Engineer: How do you grip a site that mixes greasy helical surface with charged side chains and a patch of strands? The target is a DUF721 domain-containing protein from Hydrocarboniphaga, and the binder is a 63-residue helical miniprotein.

Target: MHDDAVSLIGTLRQQPHPLRDLIERAERISALDNALRQWTQEPWFQSIRLANIRGDTVVLFASNAAALVPLRYRQQELLSFLRDSLKLSCTRLETKVRLSVNRRFTRV

Starting binder: PSAVEMLKAIVKERISDPEIRRKFNDFLDEQGKKMTEKQLRGNLAGFDHILKKAAIYLEAEAQ

Predicted starting complex, target first:
């Protein structure tokens, strides 16, 4: 693969238009989700993704309902990590189960 | 398929909003005039990664 530093996403960020704003928000959320991986290494947490931040609420998507049980049990620990380590001004978590309609996790 | 077509297939898979799809497709057509096939193919994984995150963000915004 030729890797000469030409980046489609980098090019998008060079111009003011709606795709730039979308990409920047998505990248911010992705960076926070990556940092969130530091909180716990337990396998169930691999099903939990940070999807958005709205005001004082962090929105999480769970890819299966089983992950909600350990998540709810440890909710206050997670909020403390989000505030202390990620510096978010959050007091609530909102979790939704999201079974991806096109996510079968096939590697076709 | 050409690299631009492969990138557009990613847009179709990840993005459901037709206006956002159209904007991405126009951007990809423009970049296809400026970048080699090798350069574009090198972007497949990174582009898919970011669009997957964008899809999650857009879904969360819609609620």
């Amino acid at each position: 693969m030729h890797d000469d530093a030409v980046s489609l996403i980098g090019t998008l960020r060079q111009q003011p238009h709606p795709l730039r704003d979308l990409i920047e928000r998505a990248e911010r959320i992705s960076a926070l989700d990556n940092a969130l991986r530091q909180w716990t290494q337990e396998p169930w947490f691999q099903s939990i993704r940070l999807a958005n931040i709205r005001g004082d609420t962090v929105v999480l998507f769970a890819s299966n309902a089983a992950a909600l049980v350990p998540l709810r049990y440890r909710q206050q620990e997670l909020l403390s990590f989000l505030r202390d380590s990620l510096k978010l001004s959050c007091t609530r978590l909102e979790t939704k189960v999201r079974l991806s309609v096109n996510r079968r996790f096939t590697r076709v | 398929p050409s690299a631009v077509e492969m990138l557009k297939a990613i847009v179709k898979e990840r993005i459901s909003d037709p206006e956002i799809r159209r904007k991405f497709n126009d951007f990809l057509d423009e970049q296809g005039k400026k970048m080699t096939e090798k350069q574009l193919r090198g972007n497949l994984a990174g582009f898919d990664h970011i669009l997957k995150k964008a899809a999650i963000y857009l879904e969360a915004e819609a609620q």

Analyst: You need to cover the nonpolar surface without leaving polar groups buried and unpaired. Every structure and outcome here is a model's prediction, untested by experiment.

Engineer: Binder Leu40, in helix 3, only grazes target Leu8. Is the L40K variant a stronger binder than the starting design?

Analyst: No, it is predicted to be equivalent. The lysine finds no lasting partner, and the leucine probably has little to lose. The starting design remains the current lead.

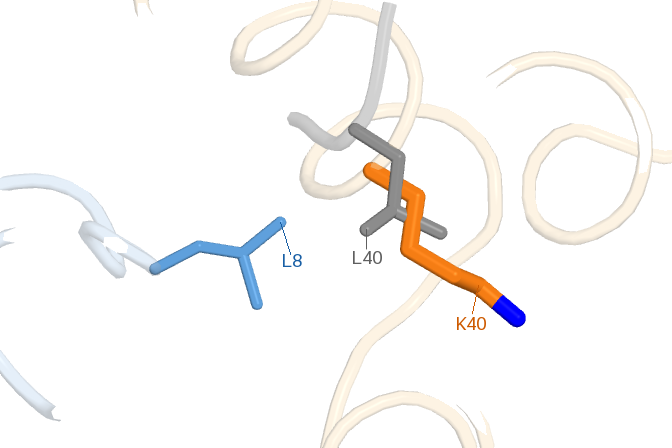
L40K near target Leu8, with the old side chain gray, the new one orange and target residues blue. Here and below, any dashes link polar atoms that lie close in one sampled model; the discussion ignores those that don't recur across predictions.

Engineer: Binder Ile50, also in helix 3, rests against target Ile9 and Ile23. Does I50V do anything to binding?

Analyst: Yes, it is predicted to strengthen it, and this variant becomes the current lead. Valine keeps both contacts with one carbon fewer. Binder Lys53 gains a salt bridge to target Glu27, and binder Tyr57 reaches target Ile29, so the smaller side chain may let the helix settle more comfortably.

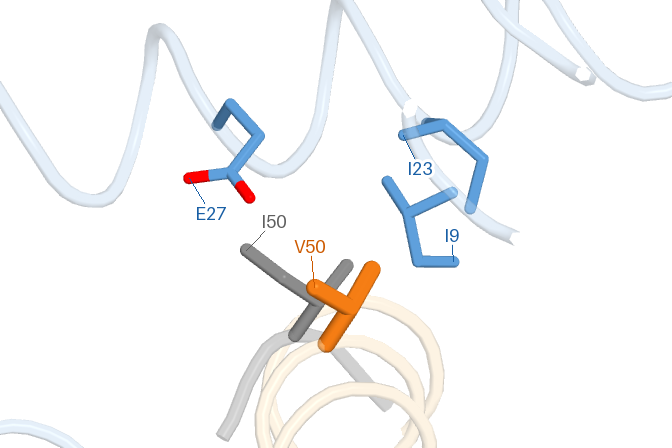
I50V with target Ile9, Ile23 and Glu27.

Engineer: Besides that salt bridge, binder Lys53 touches target Ser30. Would K53Y hurt how the binder sticks?

Analyst: No, it is predicted to help a great deal, and it joins I50V in the current lead. Tyrosine lies across target Ala26, Ile29, Ser30 and Asp33, hydrogen-bonding to Asp33. Binder His49 and Glu59 also gain hydrogen bonds, to target Ser30 and Ser100 respectively. A broad ring with a polar tip likely suits this mixed surface better than a flexible charged chain.

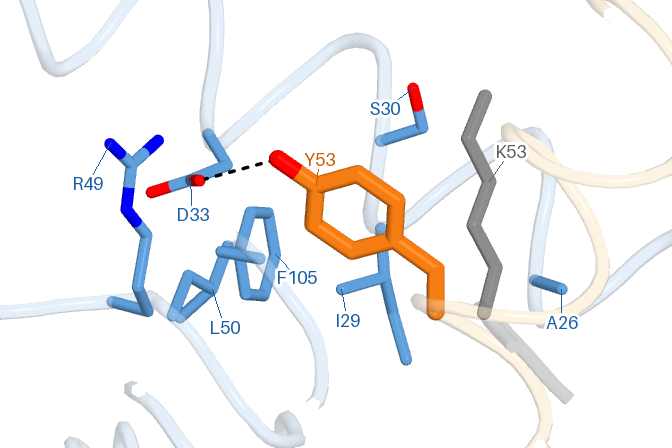
K53Y with target Ala26, Ile29, Ser30 and Asp33.

Engineer: Binder Leu28, in helix 2, brushes target Leu8, while binder Tyr57, in helix 3, contacts target Leu22, Arg25, Ile29 and Asn52. How would L28F+Y57R fare against the current lead?

Analyst: Far worse, by prediction, so neither is kept. Phe28 sits against target Leu8, but binder Phe47 loses that contact. Arg57 gives up target Leu22 and Ile29 and brings positive charge close to target Arg25. Repulsion is a plausible cause, though the two mutations cannot be separated.

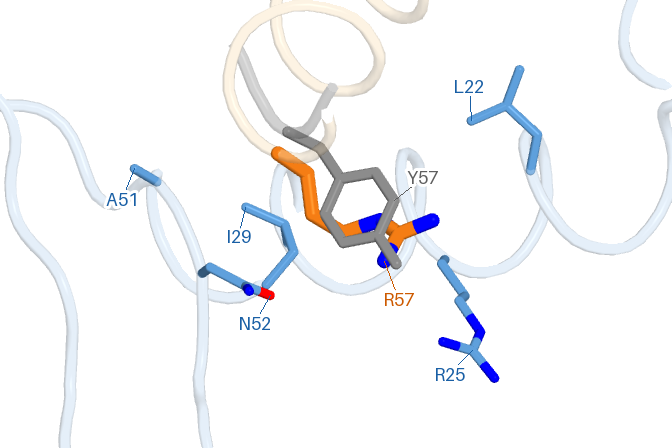
Y57R with target Leu22, Arg25, Ile29 and Asn52.

Engineer: Binder Phe27, in helix 2, covers target Leu8, Thr11, Leu12 and His17. Is F27E a stronger binder?

Analyst: No, it is modelled as equivalent and is not adopted. Glutamate retains only target Leu12. Binder Leu28 picks up target Leu8 as binder Met35 loses it, so neighbors may adjust enough to make up for the ring.

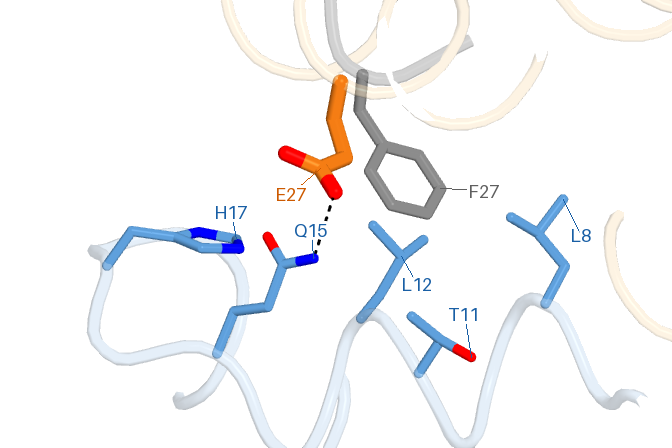
F27E with target Leu8, Thr11, Leu12 and His17.

Engineer: Return to binder Tyr57 and its contacts with target Leu22, Arg25, Ile29 and Asn52. Does Y57Q affect binding?

Analyst: Yes, it is predicted to weaken it, so tyrosine stays. Glutamine keeps only target Arg25 and Ile29. Binder Phe24 loses target Leu22, and binder Glu61 trades a hydrogen bond with target Asn52 for a salt bridge with Arg25. A polar amide may sit poorly on this partly greasy patch.

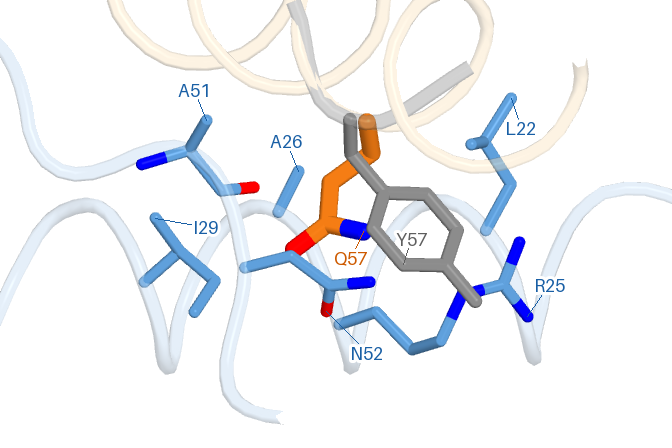
Y57Q with target Leu22, Arg25, Ile29 and Asn52.

Engineer: Would Y57A, cutting that same tyrosine back to a methyl group, hurt?

Analyst: No real effect is predicted, and the current lead stands. Alanine hardly reaches target Leu22, Arg25 or Ile29, while binder Ala60 gains contact with target Asn52 and binder Asp48 pairs with target Arg107. Losing the ring therefore cannot alone explain the glutamine result. Adding a long polar side chain may cost more than leaving the space open.

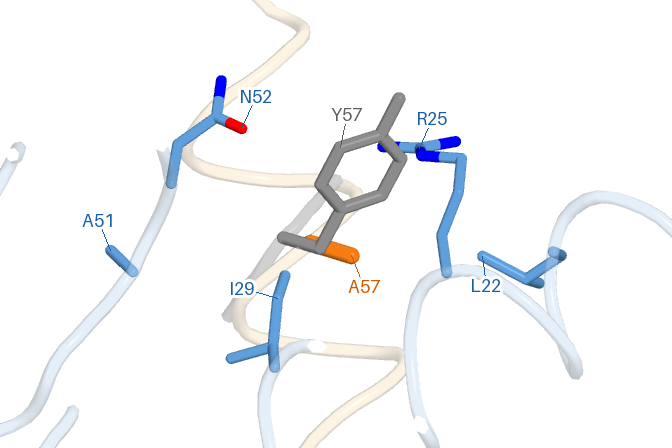
Y57A with target Leu22, Arg25 and Ile29.

Engineer: Were the binder to carry F27M, replacing the ring over target Leu8, Thr11, Leu12 and His17, how would it fare?

Analyst: Likely on par with the current lead, which keeps phenylalanine. Methionine holds target Leu12 and His17 only. As with glutamate, the lost contacts seem dispensable.

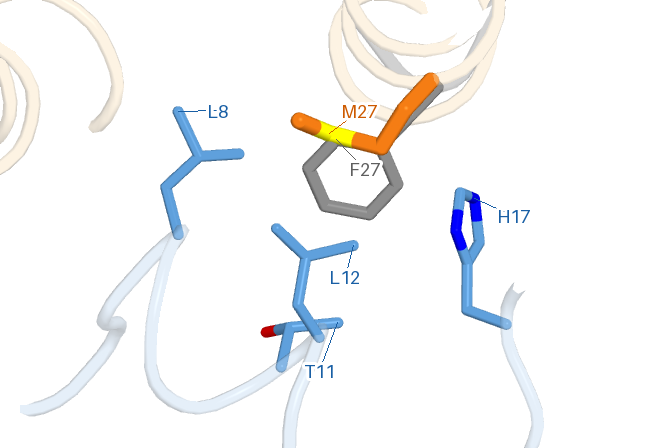
F27M with target Leu8, Thr11, Leu12 and His17.

Engineer: Binder Phe47, in helix 3, presses against target Leu8 and Ile9. Is F47Y a stronger binder?

Analyst: No, the prediction is a tie, so it is set aside. Tyrosine keeps target Leu8 but loses Ile9, and its hydroxyl gains no hydrogen bond to the target. The shared ring probably does enough.

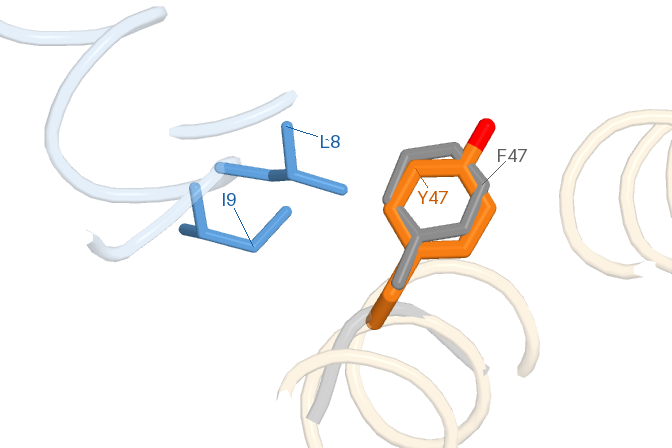
F47Y with target Leu8 and Ile9.

Engineer: Binder Ala60, late in helix 3, touches target Ala51 and Phe61 and makes a backbone hydrogen bond to target Arg54. Does A60T do anything?

Analyst: Not really, it is predicted to be neutral and is not kept. Threonine stays against target Phe61 and hydrogen-bonds to Asn52. However, the Ala51 contact and Arg54 bond go, as does the bond from binder Glu59 to target Ser100. Gains and losses may cancel.

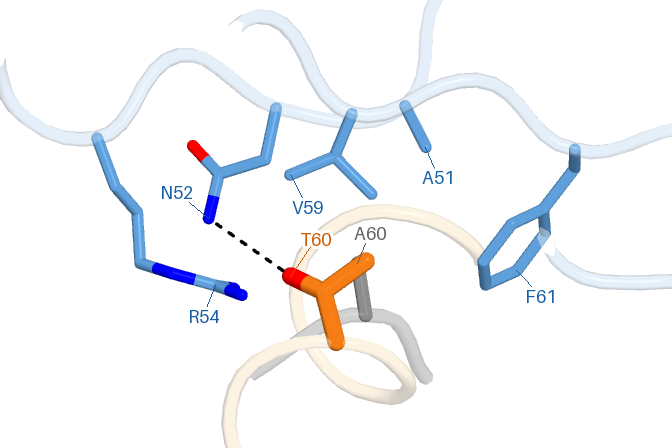
A60T with target Ala51, Asn52, Arg54 and Phe61.

Engineer: Binder Glu13, in helix 1, leans on target Arg107. Would E13L hurt?

Analyst: Likely no real effect on predicted binding, so glutamate stays. Leucine leaves target Arg107 and just skims Arg103, suggesting that this contact with the target's tail matters little.

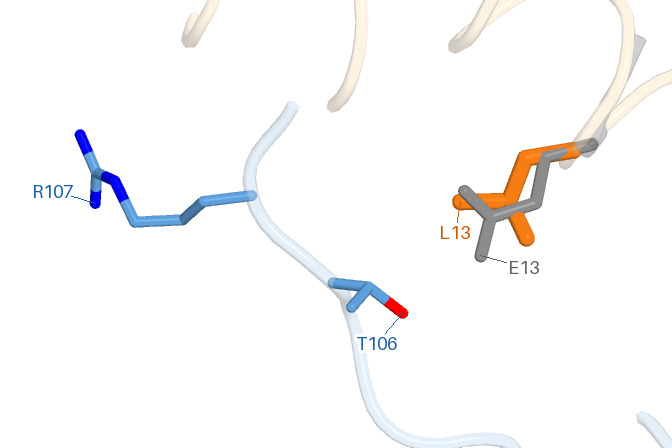
E13L with target Thr106 and Arg107.

Engineer: Binder Phe24, in helix 2, meets target Leu12, Leu19, Leu22 and Ile23. Binder Met35, in a loop, meets target Val6 and Leu8. How would F24D+M35Y fare?

Analyst: It is predicted to be far worse and is dropped. No reliable bound arrangement emerges, so new contacts cannot be read. Burying aspartate among four nonpolar side chains would be costly, but the bulkier tyrosine could also contribute.

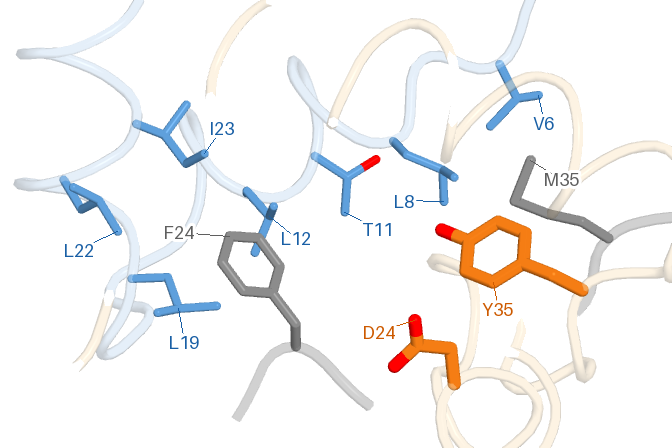
F24D+M35Y laid onto the earlier design's pose, with target Val6, Leu8, Leu12, Leu19, Leu22 and Ile23.

Engineer: Is F27T, putting a small polar residue where the binder's ring meets target Leu8, Thr11, Leu12 and His17, a stronger binder?

Analyst: No, it is computed to be equivalent, leaving the current lead in place. Threonine touches target Leu12 and Gln15, while binder Leu28, Gln31 and Phe47 pick up target Leu8, Thr11 and Leu12 respectively. With charged, nonpolar and small polar replacements all tolerated, this position looks permissive.

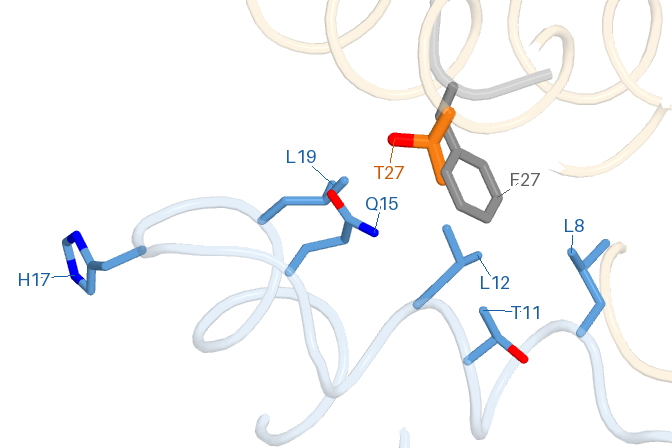
F27T with target Leu8, Thr11, Leu12, Gln15 and His17.

Engineer: Binder Met6, in helix 1, has no persistent contact with the target. Does M6Q change binding?

Analyst: Not really, the prediction is neutral, and methionine stays. Glutamine makes no lasting contact either, probably because the position lies outside the interface.

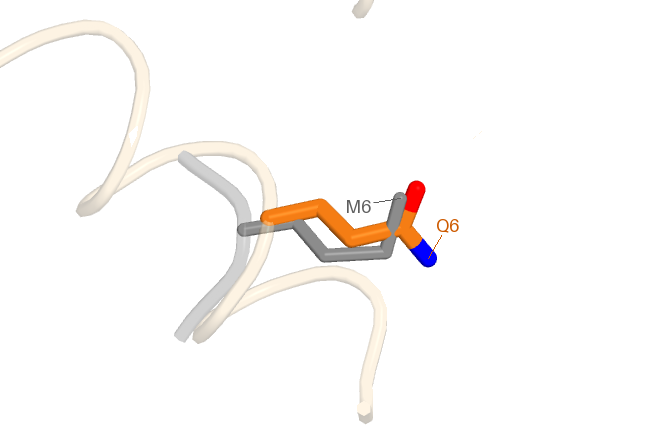
M6Q, with no target residue close enough to be drawn.

Engineer: In helix 3, binder Ile56 contacts target Ala51, Phe61 and Phe105. Binder Ala60 shares the first two and has its backbone bond to target Arg54. Would I56L+A60S hurt?

Analyst: No, it is predicted to help, and both enter the current lead. Leucine keeps the same three partners. Serine lets go of target Ala51 but hydrogen-bonds to Asn52 while, unlike threonine, preserving the Arg54 bond. A smaller hydroxyl side chain may fit better, or leucine may suit the helix better. Neither mutation appears alone, so the credit goes to the pair.

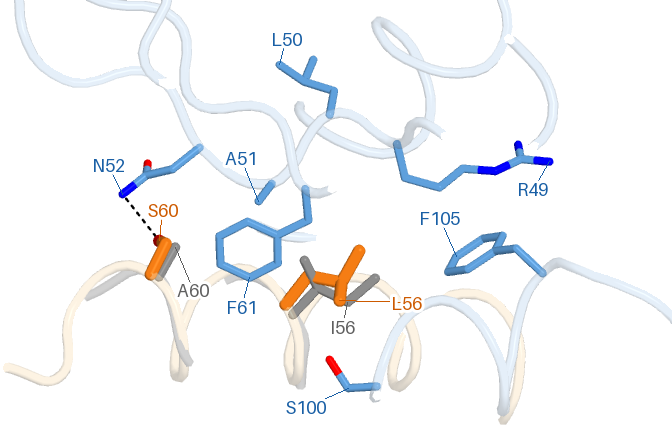
I56L+A60S with target Ala51, Asn52, Phe61 and Phe105.

Engineer: Binder Ala54, in helix 3, sits against target Leu22. How would the binder fare with A54L?

Analyst: Likely on par, so alanine stays. Leucine reaches target Leu22 and Ala26, and binder Ile20 gains Leu22, but binder Phe24, Tyr57 and Leu58 all lose it. The extra bulk seems only to redistribute the packing.

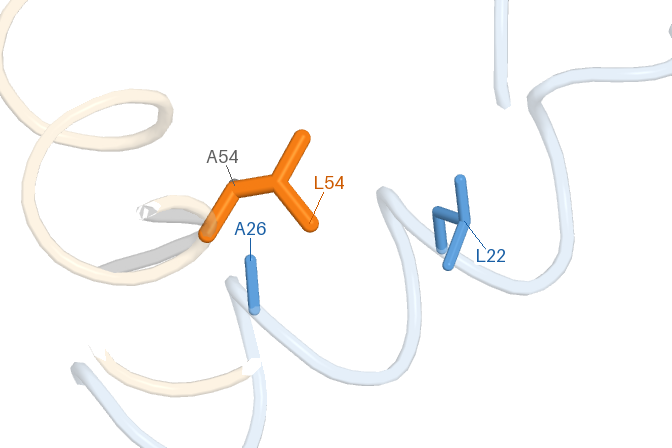
A54L with target Leu22 and Ala26.

Engineer: Binder Ile20, in helix 2, lightly touches target Leu19 and Leu22. Binder Glu61, in helix 3, hydrogen-bonds to target Asn52. Is I20F+E61Y a stronger binder?

Analyst: No, it is predicted to be far weaker, and neither is kept. The model cannot place this variant with confidence. Crowding by either ring or loss of the hydrogen bond could be responsible, but the contacts do not settle it.

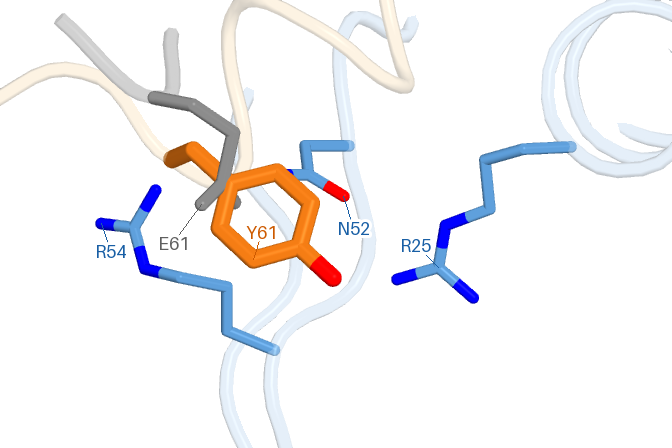
E61Y, with the variant laid onto the earlier design's pose, near target Arg25, Asn52 and Arg54.

Engineer: Which design comes out best overall?

Analyst: The one carrying I50V+K53Y+I56L+A60S. It is predicted to bind far better than the start, with a confidently modelled interface.

Final binder: PSAVEMLKAIVKERISDPEIRRKFNDFLDEQGKKMTEKQLRGNLAGFDHVLKYAALYLESEAQ

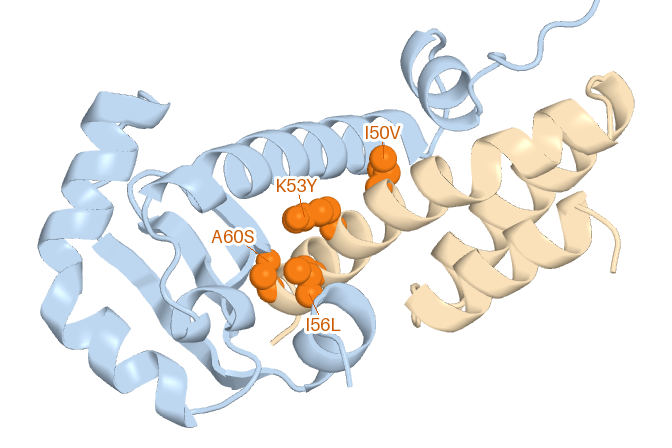
The final complex, with the target pale blue, the binder pale orange and side chains that differ from the start as orange spheres.

Engineer: So what does this target want from a binder?

Analyst: The predictions favor a well-fitted helix 3. That means a compact valine at binder position 50, against target Ile9, and a tyrosine at 53 that covers the target helix and bonds to its Asp33. Over the target's strands, they favor binder Leu56 and Ser60 together, flanked by binder Glu59 pairing with target Arg98 and binder Glu61 bonding to target Asn52. Binder Phe24 and Phe47 cover the target's leucines and isoleucines, and Asn43 bonds to its backbone, though none is shown individually to be essential.

Binder positions 6, 13, 27 and 40 tolerate the replacements tried, and extra bulk at 54 brings no predicted gain. At 57, the predictions favor tyrosine or alanine over glutamine. They also caution against positive charge beside target Arg25, an acid at binder position 24, and new rings at 20 and 61, although those warnings all come from paired mutations.